The target was the bacterial peptide methionine sulfoxide reductase MsrB.

Target sequence: MEKVKMNFVEKDHKFEITVDNKEWEKRLGPTRYFICREAGTERPFTGEYNDHTEKGVYYSAATLEPLFDSKDKFESGCGWPSFTKPITENAVLYREDHSHGMHRIEVLDAKSGSHLGHVFNDGPEPTGLRYCINSAALIFVKEGESKPEFNPY

Starting minibinder sequence: QSLPRRYMKKFDKMLLKFVDKYKVQGLSEEEGKKLMKKTLEEFVEMIKAAKAKKPQSLIDDAQMHFYLFLPNDAEKFAPLFQEAKELLQ

Structure prediction before any mutation:
Amino acid sequence: MEKVKMNFVEKDHKFEITVDNKEWEKRLGPTRYFICREAGTERPFTGEYNDHTEKGVYYSAATLEPLFDSKDKFESGCGWPSFTKPITENAVLYREDHSHGMHRIEVLDAKSGSHLGHVFNDGPEPTGLRYCINSAALIFVKEGESKPEFNPY
Amino acid sequence: QSLPRRYMKKFDKMLLKFVDKYKVQGLSEEEGKKLMKKTLEEFVEMIKAAKAKKPQSLIDDAQMHFYLFLPNDAEKFAPLFQEAKELLQ
Repeated sequence: MEKVKMNFVEKDHKFEITVDNKEWEKRLGPTRYFICREAGTERPFTGEYNDHTEKGVYYSAATLEPLFDSKDKFESGCGWPSFTKPITENAVLYREDHSHGMHRIEVLDAKSGSHLGHVFNDGPEPTGLRYCINSAALIFVKEGESKPEFNPY
Repeated sequence: QSLPRRYMKKFDKMLLKFVDKYKVQGLSEEEGKKLMKKTLEEFVEMIKAAKAKKPQSLIDDAQMHFYLFLPNDAEKFAPLFQEAKELLQ
């Protein structure tokens, strides 16, 4: 069993990238802003990457930092893209989430605190973890291609 | 198509029928909870019969789908999902 260290956000944590909400709206556009900054969830089975199987890296839509590798992606059937682990230990941070009558662990982009989705302990080997991630929080870059330049719009 | 995907798609169909009865036909909250309890019991029986590997995960996913279809009802219906998980123990 491969262990994944989960670094939870402390109460007074300061993220490296902090801009106001108007700037986030410009950078992300309305759909990604709703997901990434307002912790929205895209409808199940509708996301761009839900059935996506190409080789490459999934980057944060908010920061363009690498978050997940396609080799860790698996079909979970939950309705959202699923991964067994983040690309590196420090790519994400975690927060308890008690909203909507559920108890979950929220997964955040470590640099900006942008919402990505949730992690569950019902995943496959090698980690036993299932990172259930909104497609709208990700930008996929195919193996051998360059990631896009940052676009503040 | 994986077995969990197949059953989540089935739950979504059951959920749409629930939404029609509860919101469109105008069931009371009490009537709606009774109907959703029955719906979840049926779903539990389906996933038991399939011998799903992680059946409680399917109930957790179903609760997330319920929230997205009926966000204003998520908290008040949440105990029904906990009860459904207990039927799997």

All structures and binding outcomes described here were computed predictions, not measurements.

## Round 1: Positions 5 and 12

Arg5Lys and Asp12Thr were made together in binder helix 1. Arg5 lay against target Phe45 and formed salt bridges with target Asp51 and Glu75, while Asp12 grazed target Pro44 and Phe45. Our calculations indicated that the pair strongly disfavored complex formation, and no reliable pose emerged. Lysine may have lacked the reach of arginine, although neither substitution was tested alone.

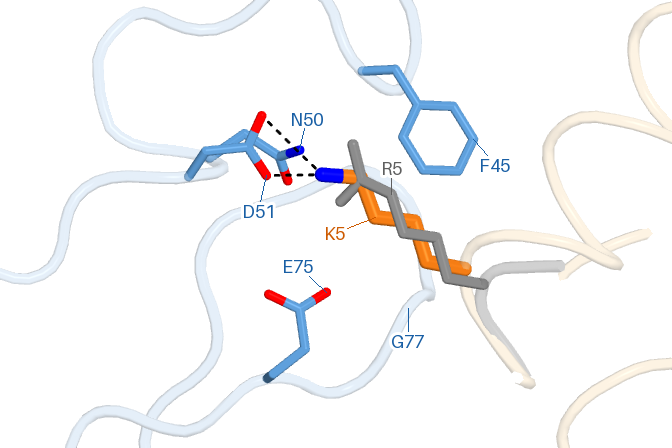
Arg5Lys near target Phe45, Asp51 and Glu75, with the old side chain gray, the new one orange and target residues blue. Here and below, any dashes link polar atoms that lie close in one sampled model; some don't hold up in repeat predictions, and the text doesn't count them.

## Round 2: Position 65

His65Val replaced a helix 3 residue that nestled against target Pro44, Phe45 and Trp80 and hydrogen-bonded to the Cys78 backbone. The variant was predicted to perform far worse than the parent and could not be placed with confidence. Valine has neither a flat ring nor a hydrogen-bonding side chain, and both losses probably mattered.

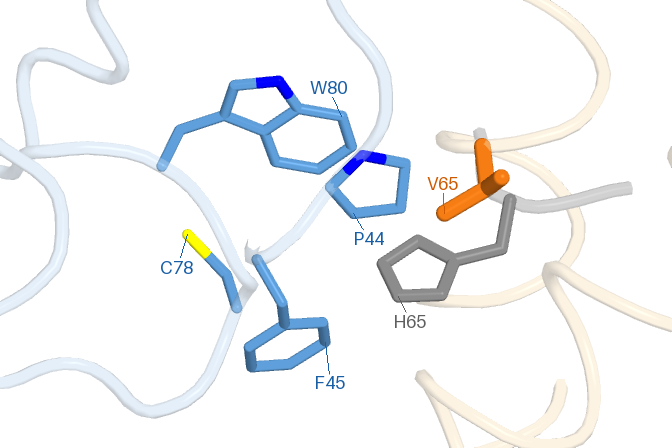
His65Val among target Pro44, Phe45, Cys78 and Trp80.

## Round 3: Positions 4 and 12

Pro4His and Asp12Val altered helix 1, where Pro4 skimmed target Ser76 and Gly77, and Asp12 skimmed target Pro44 and Phe45. Predicted affinity fell sharply, leaving no dependable pose. Such faint contacts did not explain the loss, which could have come from either substitution.

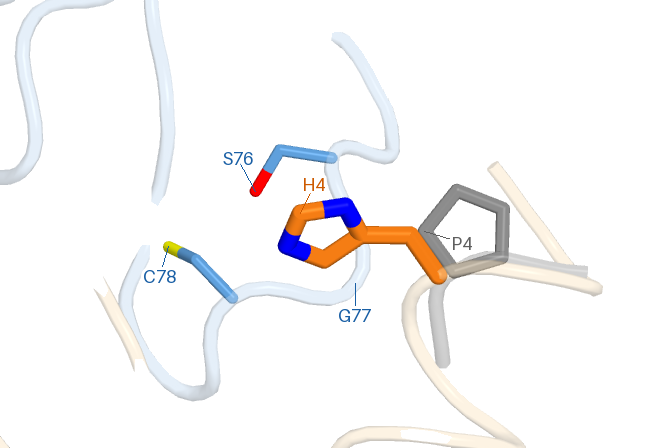
Pro4His beside target Ser76, Gly77 and Cys78.

## Round 4: Position 75

Glu75Asp shortened the binder's own Glu75, a helix 4 residue that brushed target His100 and Gly101. Calculations indicated that this strongly disfavored complex formation, and the binder's placement became uncertain. The charge was unchanged, so shorter reach or aspartate's lower helix propensity may have been responsible.

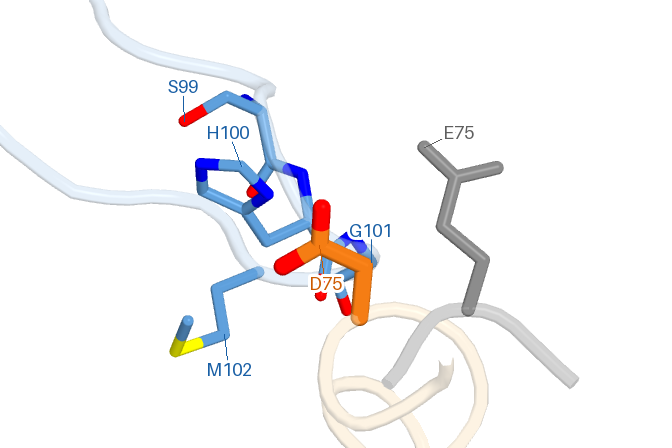
Glu75Asp, overlaid on the parent's pose, near target His100 and Gly101.

## Round 5: Positions 64 and 68

Met64Ala and Leu68Tyr were combined in helix 3. Met64 had contacted target Trp80 and Phe120, and Leu68 had contacted target Thr41, Pro44 and Trp80. The variant performed far better in the predictions and became the parent.

Ala64 retained the Trp80 contact, Tyr68 lay along target Glu42, Arg43 and Pro44, and binder Phe69 now met target Arg43. The broad aromatic ring plausibly covered this loop better than leucine had, although this round alone could not separate the two substitutions.

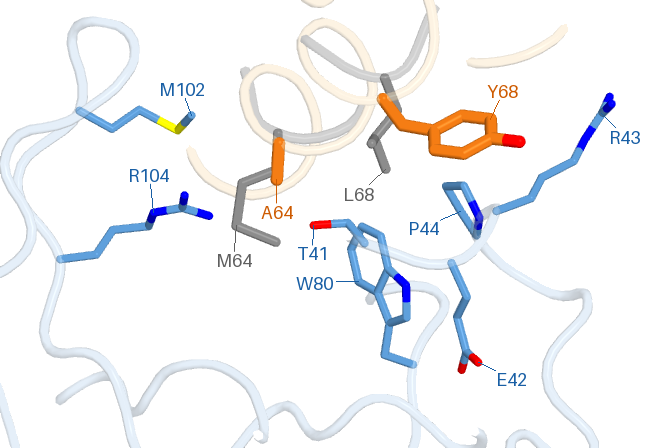
Leu68Tyr and Met64Ala with target Thr41, Glu42, Arg43, Pro44 and Trp80.

## Round 6: Position 7

Tyr7Leu changed a helix 1 residue with no persistent target contact. Predicted affinity rose, and the substitution was carried forward. Leu7 also made no lasting contact, but binder Ser2 gained a hydrogen bond to target Glu75. The benefit was presumably indirect, perhaps arising from how helix 1 settled.

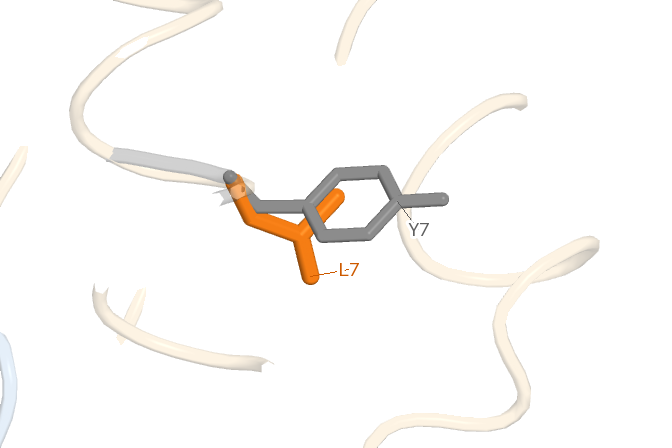
Tyr7Leu, with no target residue near enough to be drawn.

## Round 7: Position 16

Leu16Glu introduced a charge in helix 1, where leucine had lightly touched target Arg43. Our calculations indicated that it strongly disfavored complex formation, even though Glu16 formed a salt bridge with Arg43. An exposed ion pair may have been poor compensation for a leucine that helped pack the binder itself.

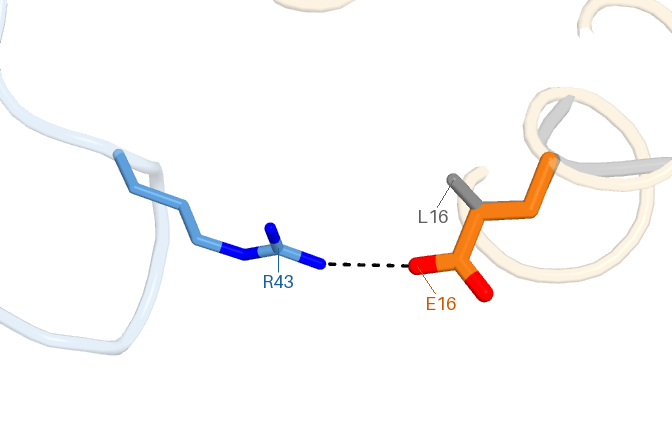
Leu16Glu beside target Arg43.

## Round 8: Position 64

Ala64Met restored methionine in helix 3, where alanine rested on target Trp80. The variant was predicted to perform on par with the parent, so Ala64 stayed. Met64 reached target Phe120 again, as well as Trp80, without evident benefit. This pointed to Leu68Tyr as the source of the gain in round 5.

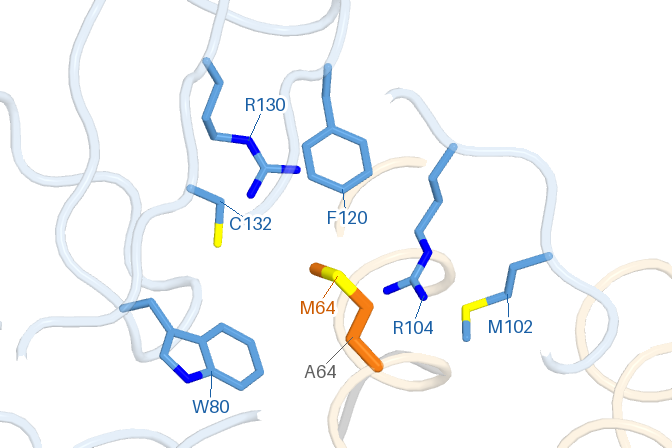
Ala64Met near target Trp80, Met102 and Phe120.

## Round 9: Positions 2 and 65

Ser2Ala was paired with His65Asp. Ser2, in the binder's opening loop, hydrogen-bonded to target Glu75, while His65 engaged target Pro44, Phe45, Trp80 and the Cys78 backbone. Predicted affinity dropped steeply, and no credible pose remained. Placing a carboxylate among nonpolar rings was the likelier cause, consistent with round 2, but Ser2Ala could have contributed.

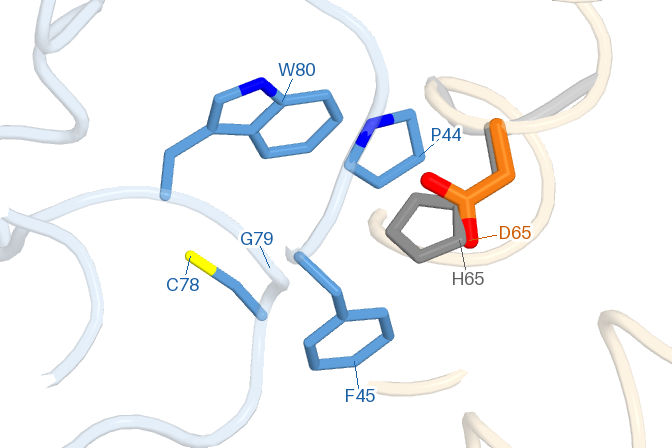
His65Asp, overlaid on the parent's pose, among target Pro44, Phe45, Cys78 and Trp80.

## Round 10: Position 12

Asp12Tyr enlarged a helix 1 residue at the fringe of target Pro44 and Phe45. Calculations indicated that it was neutral toward complex formation, and it was not retained. Tyr12 pressed against both residues and hydrogen-bonded to target Arg43. However, binder Arg5 and Met8 lost their hold on Phe45, with Arg5 now touching target Gly77, so the new contacts apparently only replaced old ones.

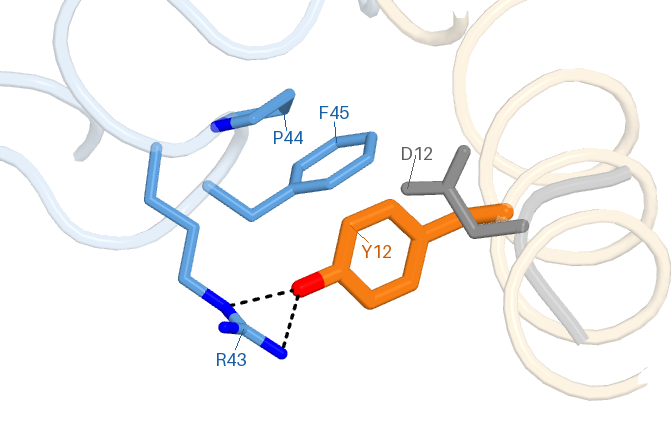
Asp12Tyr with target Arg43, Pro44 and Phe45.

## Round 11: Positions 5 and 68

Arg5Lys was combined with Tyr68Asp. Arg5 contacted target Phe45 and paired with Asp51, while Tyr68 covered the target loop from Thr41 to Pro44. The variant fared far worse than the parent in the predictions and had no trustworthy pose. Exchanging the ring for an acid near target Glu42 was probably costly, but Arg5Lys, also present in round 1, may have shared the blame.

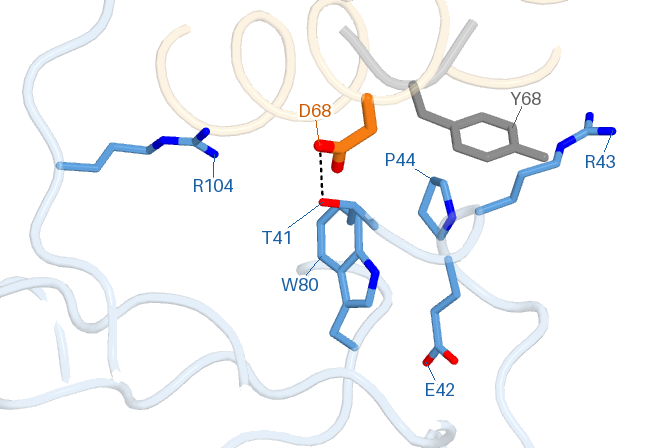
Tyr68Asp near target Thr41, Glu42, Arg43 and Pro44.

## Round 12: Position 61

Asp61Trp replaced a helix 3 residue that touched target Cys78 and formed a salt bridge with Arg130, on a target strand. Predicted affinity stayed about the same, and Asp61 was kept. Trp61 spread across target Ser76, Gly77, Cys78 and Arg130 and hydrogen-bonded to Asp122, which may have offset the lost ion pair.

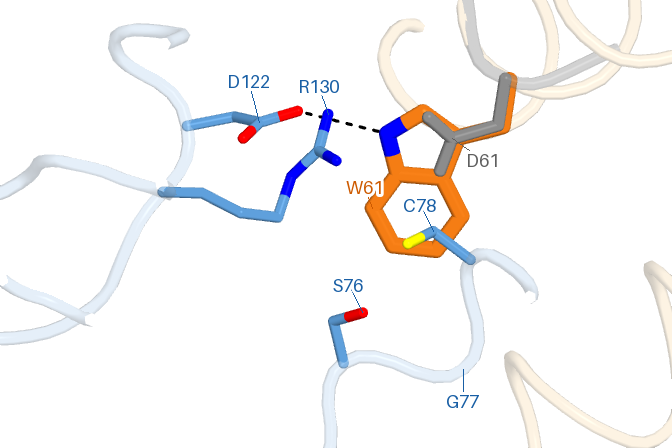
Asp61Trp with target Ser76, Gly77, Cys78, Asp122 and Arg130.

## Round 13: Position 67

Tyr67Ile changed a helix 3 residue that leaned on target His100 and Met102 and hydrogen-bonded to the histidine. Our calculations indicated that it favored complex formation, and the variant became the parent.

Ile67 touched both residues without the hydrogen bond, while binder Asp60 gained contact with target Met102 and binder Glu75 with target Gly101. The smaller hydrophobic side chain probably allowed this target loop to sit closer.

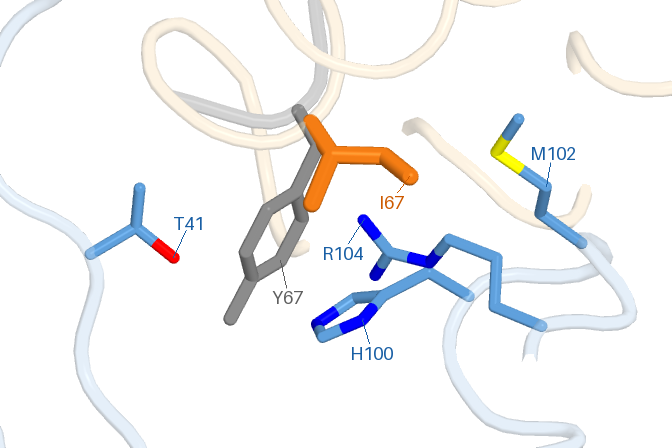
Tyr67Ile beside target His100 and Met102.

## Round 14: Position 69

Phe69Tyr added a hydroxyl to a helix 3 ring lying against target Arg43. Its predicted performance matched the parent's, and Phe69 remained. Tyr69 hydrogen-bonded to Arg43 instead of packing against it, apparently an even exchange, and binder Arg5 picked up a contact with target Gly77.

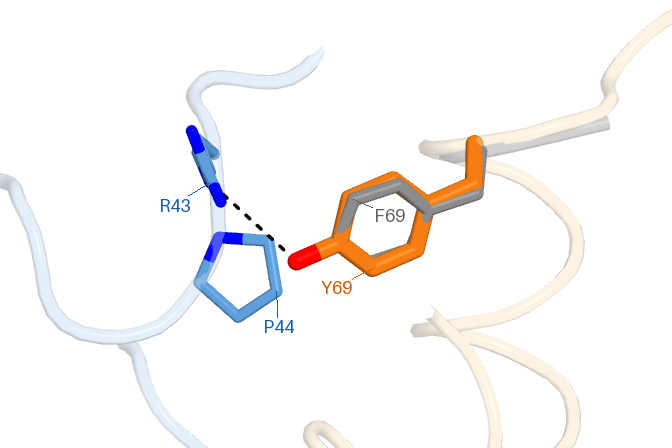
Phe69Tyr near target Arg43 and Pro44.

## Round 15: Position 74

Ala74Glu lengthened a helix 4 residue that abutted target His100. Predicted affinity went down. Glu74 kept that contact and added a hydrogen bond, and binder Gln63 and Phe69 also gained interactions. Yet binder Asp60 parted from target Met102, and Tyr68 from target Thr41, suggesting that the larger, charged side chain shifted the overall fit.

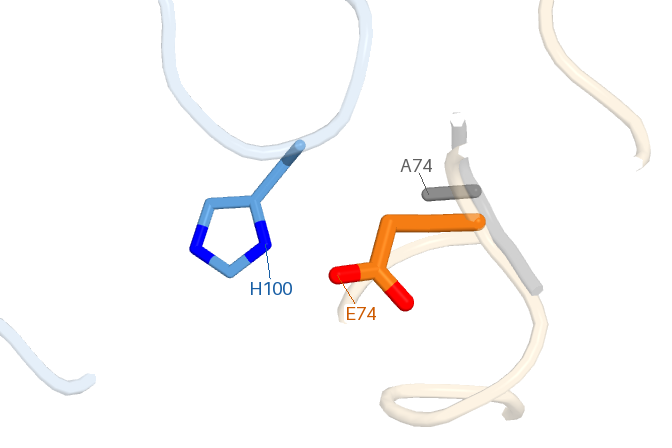
Ala74Glu beside target His100.

## Round 16: Position 57

Ser57Asp replaced a helix 3 serine that touched and hydrogen-bonded to target Asp122. Calculations indicated that it strongly disfavored complex formation. Asp57 remained against Asp122 without the hydrogen bond, and binder Lys54 lost its bond to the target Gly123 backbone. Repulsion between the carboxylates was the likely cause.

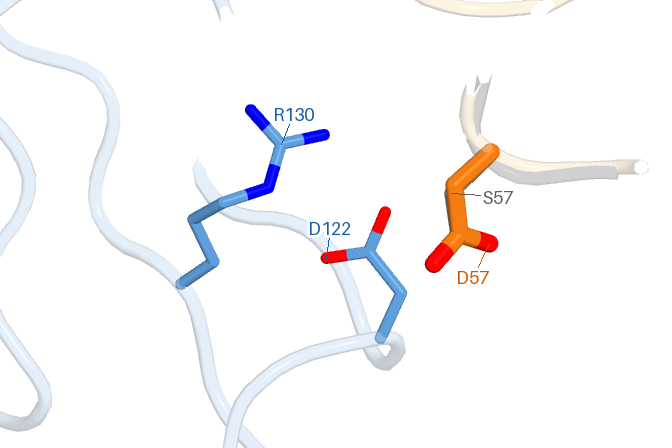
Ser57Asp near target Asp122 and Arg130.

## Round 17: Position 2

Ser2Thr added a methyl group in the binder's opening loop, where serine by now only grazed target Glu75 and Gly77. The variant was predicted to perform on par with the parent and was not adopted. Thr2 made only faint contact with target Glu75, probably too peripheral to matter.

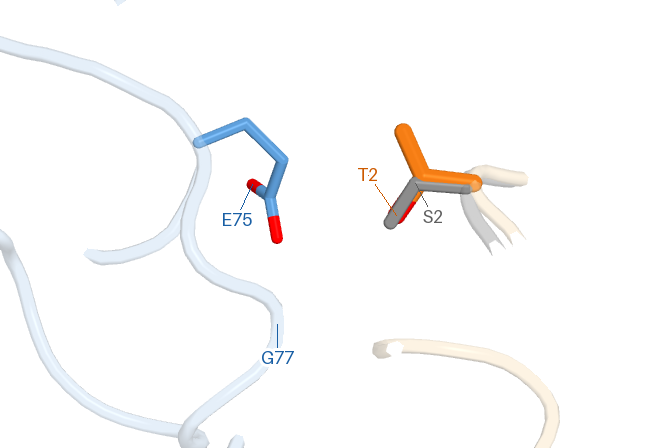
Ser2Thr near target Glu75 and Gly77.

## What the predictions favored

The best design came from round 13 and carried Tyr7Leu, Met64Ala, Tyr67Ile and Leu68Tyr. It was predicted to bind far better than the starting design, with a confidently modelled interface.

Final sequence: QSLPRRLMKKFDKMLLKFVDKYKVQGLSEEEGKKLMKKTLEEFVEMIKAAKAKKPQSLIDDAQAHFIYFLPNDAEKFAPLFQEAKELLQ

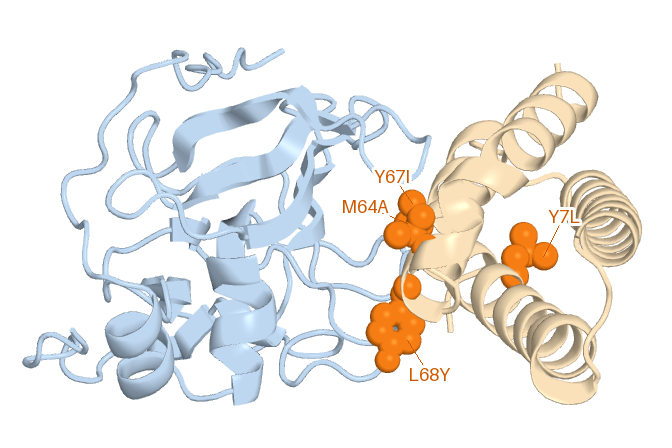
The final complex, with the target pale blue, the binder pale orange and side chains that differ from the start as orange spheres.

The predictions favored an interface carried by binder helix 3, mostly against target loops. They preferred histidine at position 65, fitting against target Pro44, Phe45 and Trp80 while bonding to the Cys78 backbone, and tyrosine at 68, covering target Thr41 to Pro44. They also favored a compact hydrophobic residue at 67, against target His100 and Met102, and an uncharged hydrogen-bond donor at 57, facing target Asp122.

Elsewhere on the binder, the preferred residues were leucine at 7 and 16, alanine at 74 and glutamate at 75. Arg5, paired with target Asp51, and Pro4 seemed worth preserving, although neither was changed alone. Positions 2, 12, 61, 64 and 69 each tolerated an alternative without gain.

The changes to avoid were acids at binder positions 16, 57 and 74, removal of the ring at 65 and probably at 68, and shortening of Glu75. A new hydrogen bond or salt bridge did not by itself raise predicted affinity, which appeared to depend more on the fit of the whole surface.